# Side-chain changes in a minibinder against a Myxococcota helix-turn-helix regulator

The target is a helix-turn-helix transcriptional regulator from Myxococcota.

Target sequence: MSDGTMNENEVAQEIGKRIRQWRMNTPPPKTRRKRQNETGWRPHMTIEELAKATGLTVTTVNKLELGYKAPRIESLLLLSQAFGCDPSELLPKTKHRNSGKSELLNELAAAAGQLGAKQLRELIKQARGMEPG

Starting binder sequence: SEEERRRAEEFVRELELRYEGAKDDPVKLHLVLEEMADKAMESGSRRIREDFLRLAERYKKENPKFAEIIEEHIRHMREFIRSQ

Modelled complex:
């Protein structure tokens, strides 16, 4: 493997692989669920179902999975919403010098996710009042 | 049963026809294999799911240019069958 740097094509291919992985692990829409005793049940969204859920075309979803194009930011957000995941789950992992800060930010996000809107606004106000490091 | 045999024969004919039209275009190939795999899963038929694998394995051998695309569909169907 090279120095770990990915070119544009490799980035698109990794994103496409992750899109497919998430689609294969995301249940069909509720309107397509079958009773548990039926043998014809499919455990994942189809390409067509994902296209409908995101407003993307079938051709676009198909090309994204193949890595022939990278998604626009809007598409990435719509895909992550359809999967119920953070948009970062669809991107290659990056190595960066601030990994310790990244871990702390992840912990903060997880803790904040348990708060209601009022508590979140107060937390944001407190953070804004602190001096930058 | 005769109905099961008829459904399986129709599935195989459809897959063969659609594959022949798609085998040289990776965009079409991915979609055809995806849709036929979905149909096989939804059929409720072990025979149809195994027919998908048999044909896809043959296509992988015959189509080295796009074998990686085909192999991914084979892997997924195998995992699905094992989970049943």
């Amino acid at each position: 493997m090279s120095d770990g740097t990915m070119n544009e094509n490799e980035v698109a291919q990794e994103i496409g692989k992750r899109i497919r992985q998430w689609r294969m692990n995301t249940p069909p829409p509720k309107t397509r669920r079958k009773r548990q005793n039926e043998t014809g049940w499919r455990p994942h969204m189809t390409i067509e179902e994902l296209a409908k859920a995101t407003g993307l075309t079938v051709t676009t979803v198909n090309k994204l999975e193949l890595g022939y194009k990278a998604p626009r930011i809007e598409s990435l957000l719509l895909l992550s919403q359809a999967f119920g995941c953070d948009p970062s789950e669809l991107l290659p992992k990056t190595k960066h010098r601030n990994s310790g800060k990244s871990e702390l930010l992840n912990e903060l996000a997880a803790a904040a996710g348990q708060l209601g809107a009022k508590q979140l606004r107060e937390l944001i106000k407190q953070a804004r009042g602190m001096e930058p490091g | 049963s005769e109905e099961e045999r008829r459904r399986a024969e129709e599935f195989v004919r459809e897959l063969e026809l659609r594959y022949e039209g798609a085998k040289d275009d990776p965009v079409k190939l991915h979609l055809v294999l995806e849709e036929m795999a979905d149909k096989a899963m939804e059929s409720g038929s072990r025979r149809i799911r195994e027919d998908f694998l048999r044909l896809a394995e043959r296509y992988k051998k015959e189509n080295p240019k796009f074998a990686e695309i085909i192999e991914e569909h084979i892997r997924h169907m195998r995992e699905f069958i094992r989970s049943q």

All structures and effects described here come from computation, and none has been measured experimentally.

## Helices 2 and 4 along the target's arginines and Trp41 loop

The first candidate makes the change Glu42→Arg in helix 2 of the binder and scores below the starting design. The glutamate forms a salt bridge with target Arg42, whereas the new arginine rests against target Trp41 and brings its positive charge near target Arg32. Binder Asp38 and Met41 also lose their contacts with target His44. Charge repulsion and crowding are both plausible causes.

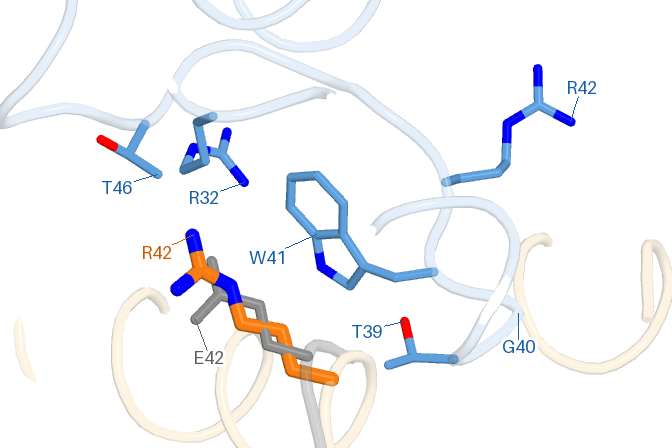
Glu42→Arg, with the old side chain in gray, the new one in orange and target residues, including Arg32, Trp41 and Arg42, in blue. Each close-up shows one of several predicted models, with close polar atoms joined by dashes; only those that persist from model to model count as bonds in the text.

Phe80→Leu, in helix 4, scores about level with the starting design and is not kept. The phenylalanine lies against target Pro43, while the leucine meets Trp41 in the same target loop. One nonpolar contact appears to substitute for another.

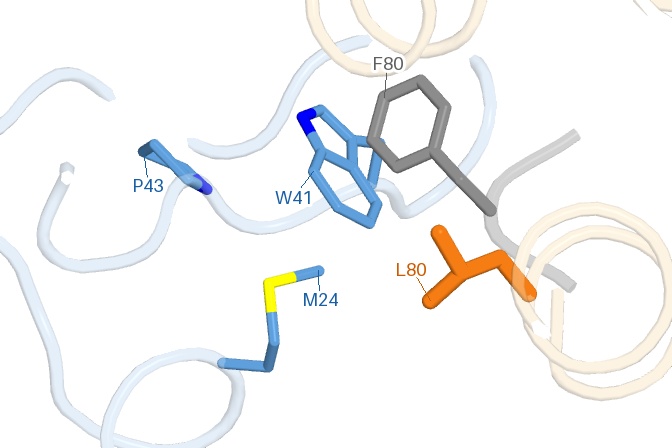
Phe80→Leu with target Met24, Trp41 and Pro43.

Shortening an acidic side chain of helix 2, Glu34→Asp, gives a predicted gain, and this candidate becomes the current lead. Both residues form salt bridges with target Arg20 and Arg23 and touch target Ile47, so their own contacts do not explain the difference. The shorter side chain may let the helix settle differently: binder Val27 and His30 now lean on target Asn62, and binder Met41 on target Trp41, although some other contacts lapse.

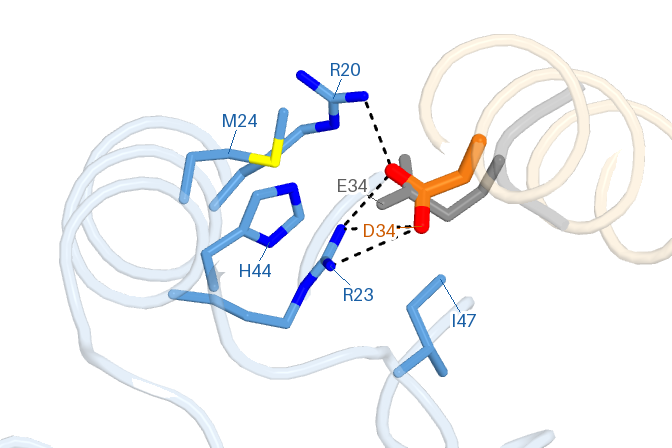
Glu34→Asp with target Arg20, Arg23 and Ile47.

With Glu42→Tyr, the design is less likely to bind, by the model. In the current lead, binder Glu42 rests on target Trp41. The tyrosine meets target Pro43 instead, and the binder shifts on the target, suggesting that the ring does not fit the existing arrangement.

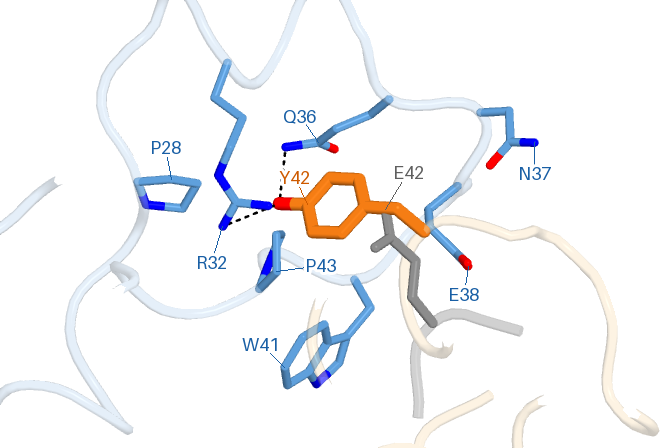
Glu42→Tyr with nearby target residues, including Arg32, Trp41 and Pro43.

## Helix 2 from the target's Asn62 patch to Trp41

Val27→Leu, early in helix 2, scores above the current lead and is carried forward alongside Asp34. The valine contacts target Asn62 and Lys63. Leucine retains both, reaches target Tyr68 and makes a hydrogen bond from its backbone to Asn62, so its extra length probably fills this patch better. Further along the helix, binder Asp34 trades its salt bridge with target Arg20 for a hydrogen bond to the backbone of target Ile47.

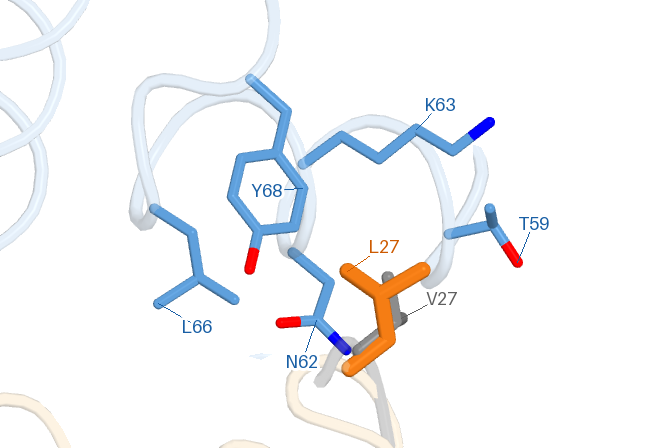
Val27→Leu with target Asn62, Lys63, Leu66 and Tyr68.

One helical turn away, Leu31→Tyr brings a predicted loss. The leucine sits on the nonpolar side chains of target Ile47 and Val58. Tyrosine keeps Ile47 but leaves Val58 and hydrogen-bonds to target Glu48, while the backbone bond from binder Leu27 to target Asn62 disappears. The new polar contact seems a poor exchange for a compact hydrophobic fit.

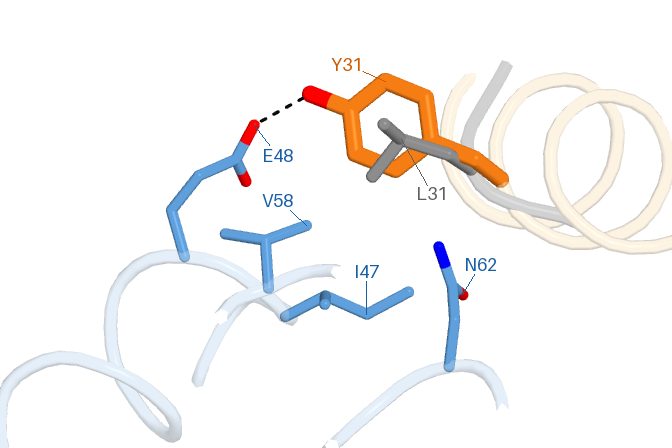
Leu31→Tyr with target Ile47, Glu48 and Val58.

The His30→Arg candidate is far less likely to bind, by the model. The histidine nestles among target Ile47, Asn62 and Leu66 and hydrogen-bonds to target Glu65. The variant cannot be placed reliably on the target, so its contacts are unknown. A long cation may be hard to accommodate so near target Arg20 and Arg23.

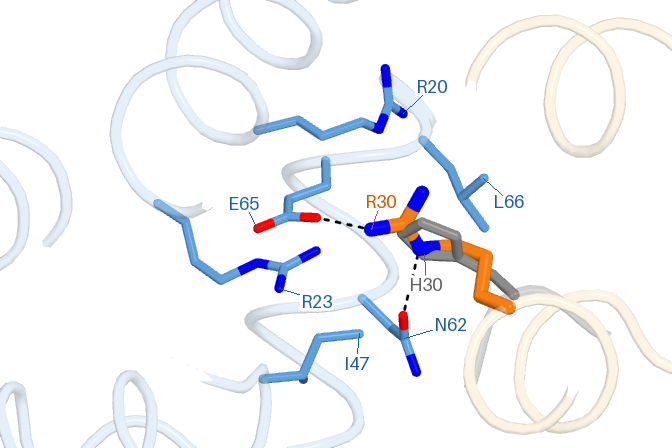
His30→Arg with target Arg20, Arg23, Glu65 and Leu66.

Trimming a side chain with Glu42→Ala makes essentially no predicted difference, and the current lead stands. The glutamate, which in this lead pairs with target Arg35, gives way to a methyl group touching target Trp41. That salt bridge therefore looks dispensable, and the earlier losses with arginine and tyrosine more likely reflect what those side chains introduce than the removal of the acid.

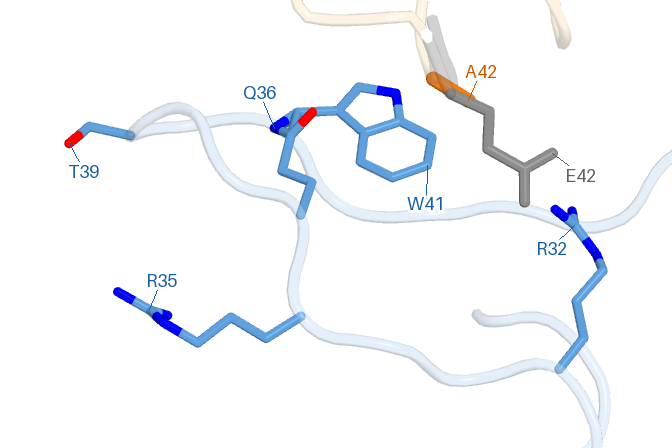
Glu42→Ala with target Arg32, Arg35 and Trp41.

A large predicted loss follows from Leu27→Pro. Proline touches target Leu66 and Tyr68 but gives up the leucine's contacts with target Asn62 and Lys63, including the backbone hydrogen bond. Its short, closed ring probably cannot cover the same surface and may also alter the local shape of the helix.

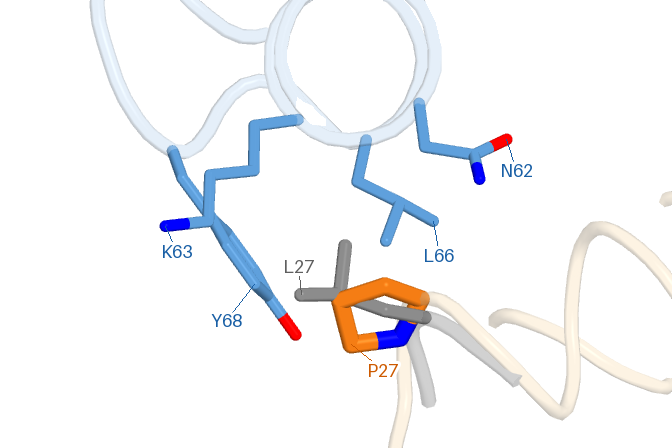
Leu27→Pro with target Asn62, Lys63, Leu66 and Tyr68.

At the same position, Leu27→Tyr scores far below the current lead. Tyrosine preserves every contact of the leucine and adds target Leu66, so the immediate contacts do not account for the result. Binder His30 loses its contact with target Ile47, and binder Asp34 its bond to that residue's backbone, which may mean that the larger ring disturbs the seating of the helix.

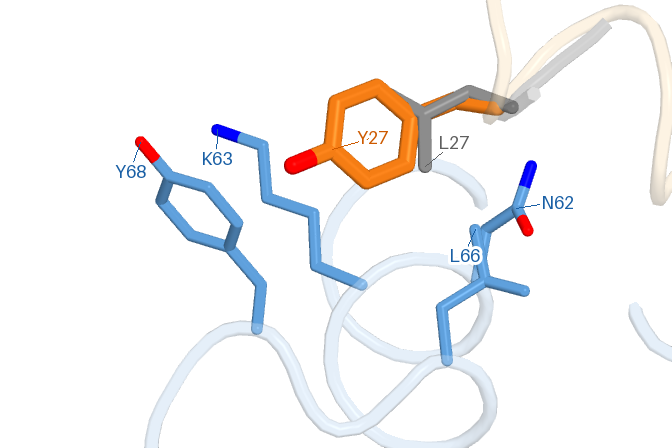
Leu27→Tyr with target Asn62, Lys63, Leu66 and Tyr68.

The next candidate combines Asp34→Met and Glu42→Gln in helix 2 with Gln84→Met at the C-terminus, and is much less likely to bind, by the model. No dependable structure of the complex emerges. In the current lead, Asp34 bonds to target Arg23 and the Ile47 backbone, Glu42 pairs with target Arg35, and Gln84 only grazes target Trp41. Since methionine cannot replace the aspartate's bonds and position 42 tolerates alanine, Asp34→Met is the likeliest cause, though it is not tested alone.

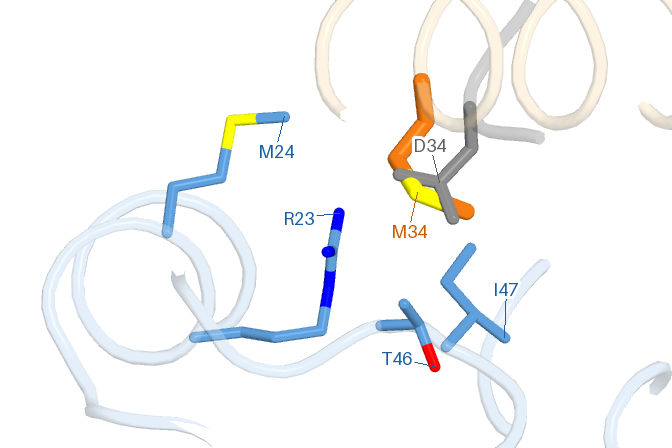
Asp34→Met with target Arg23, Met24, Thr46 and Ile47.

His30→Gln produces a large predicted loss. Glutamine reproduces the histidine's contacts with target Ile47, Asn62 and Leu66, and even its hydrogen bond to target Glu65. Binder Glu72 in helix 4 does lose its salt bridge with target Arg20, but the contacts offer no clear explanation for so large an effect.

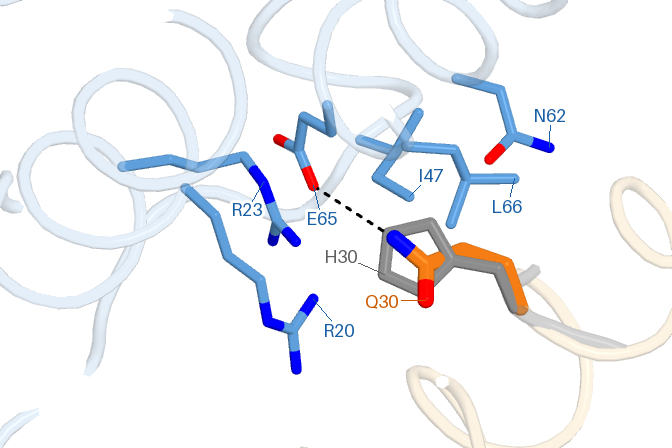
His30→Gln with target Ile47, Asn62, Glu65 and Leu66.

Together, Leu31→Lys and Ser43→Ala in helix 2 and Glu68→Arg in helix 4 score far below the current lead. The way this candidate meets the target is too uncertain to interpret. Binder Ser43 and Glu68 have no consistent target contact in the lead, whereas Leu31 covers target Ile47 and Val58. Placing a charge on that nonpolar surface is a plausible cause, but the three changes cannot be separated.

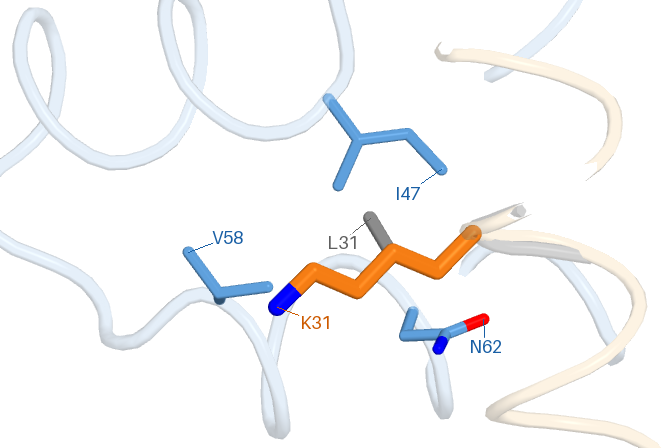
Leu31→Lys laid onto the earlier design's pose, with target Ile47, Val58 and Asn62.

The single change Leu31→Trp leaves the design far less likely to bind, by the model. The indole touches target Glu48 and Val58 but no longer Ile47, and binder His30 and Asp34 each lose an interaction with Ile47 as well. Taken with the tyrosine result, this suggests that the site has too little room for a large aromatic ring.

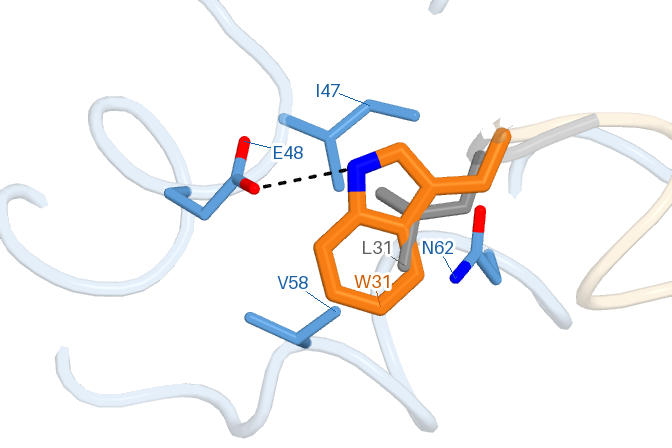
Leu31→Trp with target Ile47, Glu48 and Val58.

## Helices 2 and 4 around target His44, Arg20 and Met24

A candidate with Asp38→Tyr in helix 2 and Glu68→Asp and His76→Tyr in helix 4 scores above the current lead, and all three changes are carried forward. Asp38 forms a salt bridge with target Arg32 and touches target Thr46. Tyr38 hydrogen-bonds to Arg32 and to the backbone of target His44, while lying against Trp41, His44 and Thr46 of the target loop. Binder residue 68 has no consistent contact in either form, and residue 76 keeps target Met24 but loses His44. The broad reach of Tyr38, which offers both a ring and a hydroxyl group, could explain the predicted gain, but no candidate isolates it.

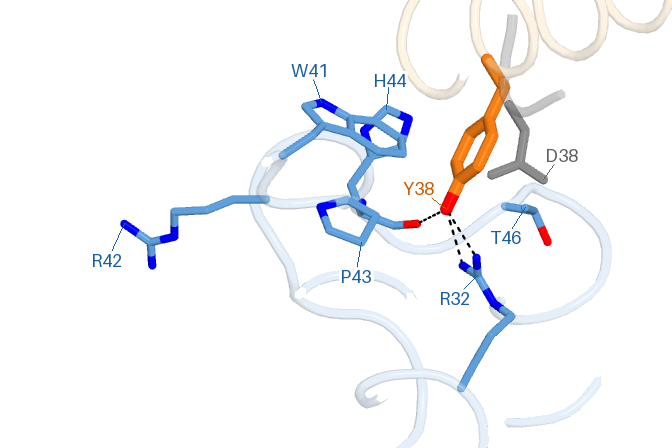
Asp38→Tyr with target Arg32, Trp41, His44 and Thr46.

On this background, the His30→Asn candidate is about as likely to bind as the current lead, by the model, and histidine is retained. Here the histidine touches target Arg20 and Leu66 and hydrogen-bonds to target Glu65. Asparagine keeps Leu66 and bonds instead to target Arg20 and Asn62. The Glu65 bond thus seems replaceable when a compact polar side chain finds other partners.

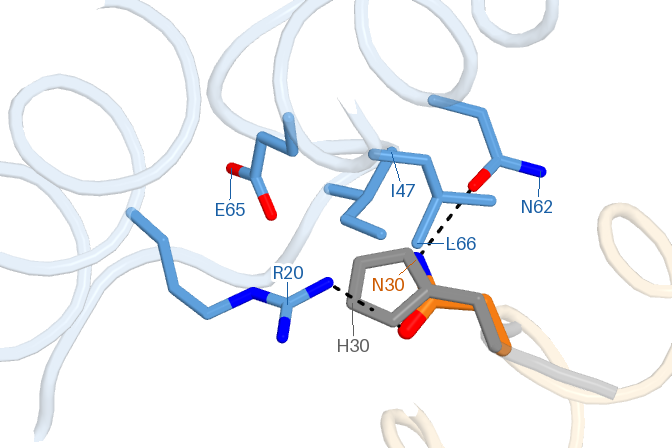
His30→Asn with target Arg20, Asn62, Glu65 and Leu66.

For His30→Met, the predicted loss is large. Methionine lies against target Arg20, Asn62 and Leu66 but makes no hydrogen bond in place of the one to Glu65. Unsatisfied polar groups may contribute, yet glutamine keeps that bond and also fares badly. A better fit to all the variants is that long, flexible side chains suit this site poorly.

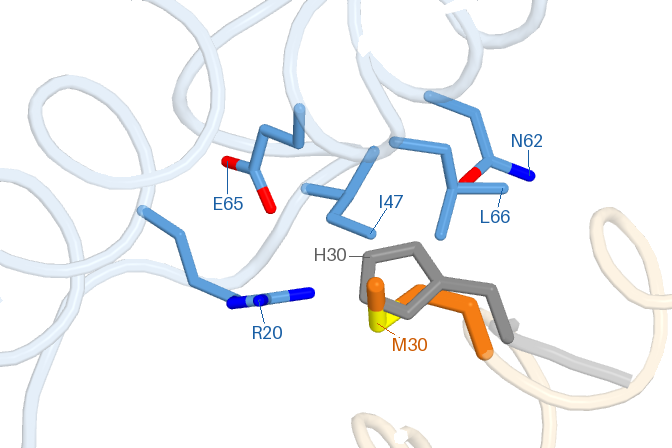
His30→Met with target Arg20, Asn62, Glu65 and Leu66.

In helix 4, Tyr76→Arg scores below the current lead and is not adopted. Both side chains rest on target Met24, so the contacts alone do not distinguish them. An aromatic ring may cover the methionine better, and a positive charge may be unwelcome beside the target helix that carries Lys17, Arg20 and Arg23.

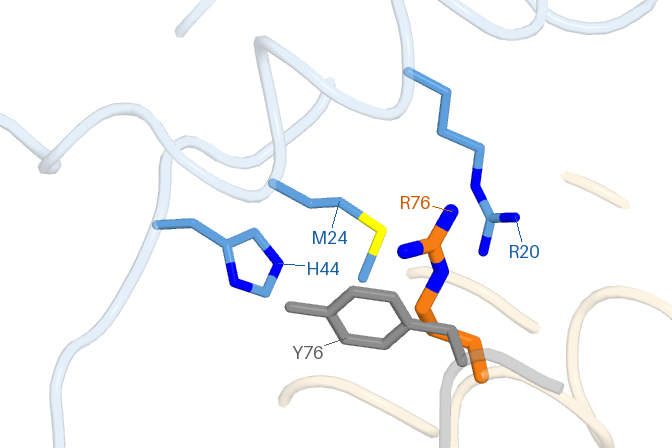
Tyr76→Arg with target Arg20, Met24 and His44.

## The interface as a whole

The best design carries Val27→Leu, Glu34→Asp, Asp38→Tyr, Glu68→Asp and His76→Tyr. It is far more likely to bind than the starting design, by the model, and its interface is predicted with confidence.

Final binder sequence: SEEERRRAEEFVRELELRYEGAKDDPLKLHLVLDEMAYKAMESGSRRIREDFLRLAERYKKENPKFADIIEEHIRYMREFIRSQ

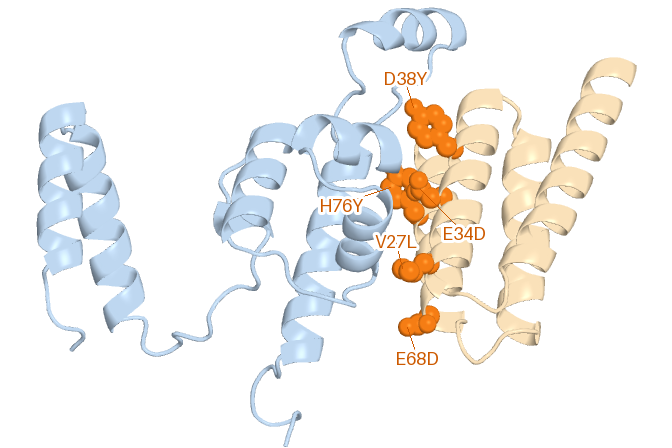
The final complex, with the target in pale blue, the binder in pale orange and the side chains that differ from the start as orange spheres.

The predictions favor an interface carried mainly by binder positions 27, 30, 31, 34 and 38, along one face of helix 2. Leucine is preferred at 27, against target Asn62, Lys63 and Tyr68, and at 31, against target Ile47. Position 30 calls for a compact hydrogen-bonding residue, histidine or asparagine, beside target Leu66. At 34, a short acid suits target Arg20 and Arg23. Tyrosine at 38 spans the target loop from Trp41 to Thr46, although its support comes only from a combined change.

Helix 4 adds a second line of contact, where the predictions prefer tyrosine to arginine at 76, over target Met24, and accept either phenylalanine or leucine at 80. Binder position 42 tolerates glutamate or alanine.

The predictions disfavor proline or tyrosine at 27, long flexible side chains at 30, large aromatic rings at 31, tyrosine at 42, and arginine at 30, 42 or 76, all near arginines of the target. Because several candidates keep their contacts and still score below the lead, side-chain size and shape appear to matter here as much as the bonds a residue can form.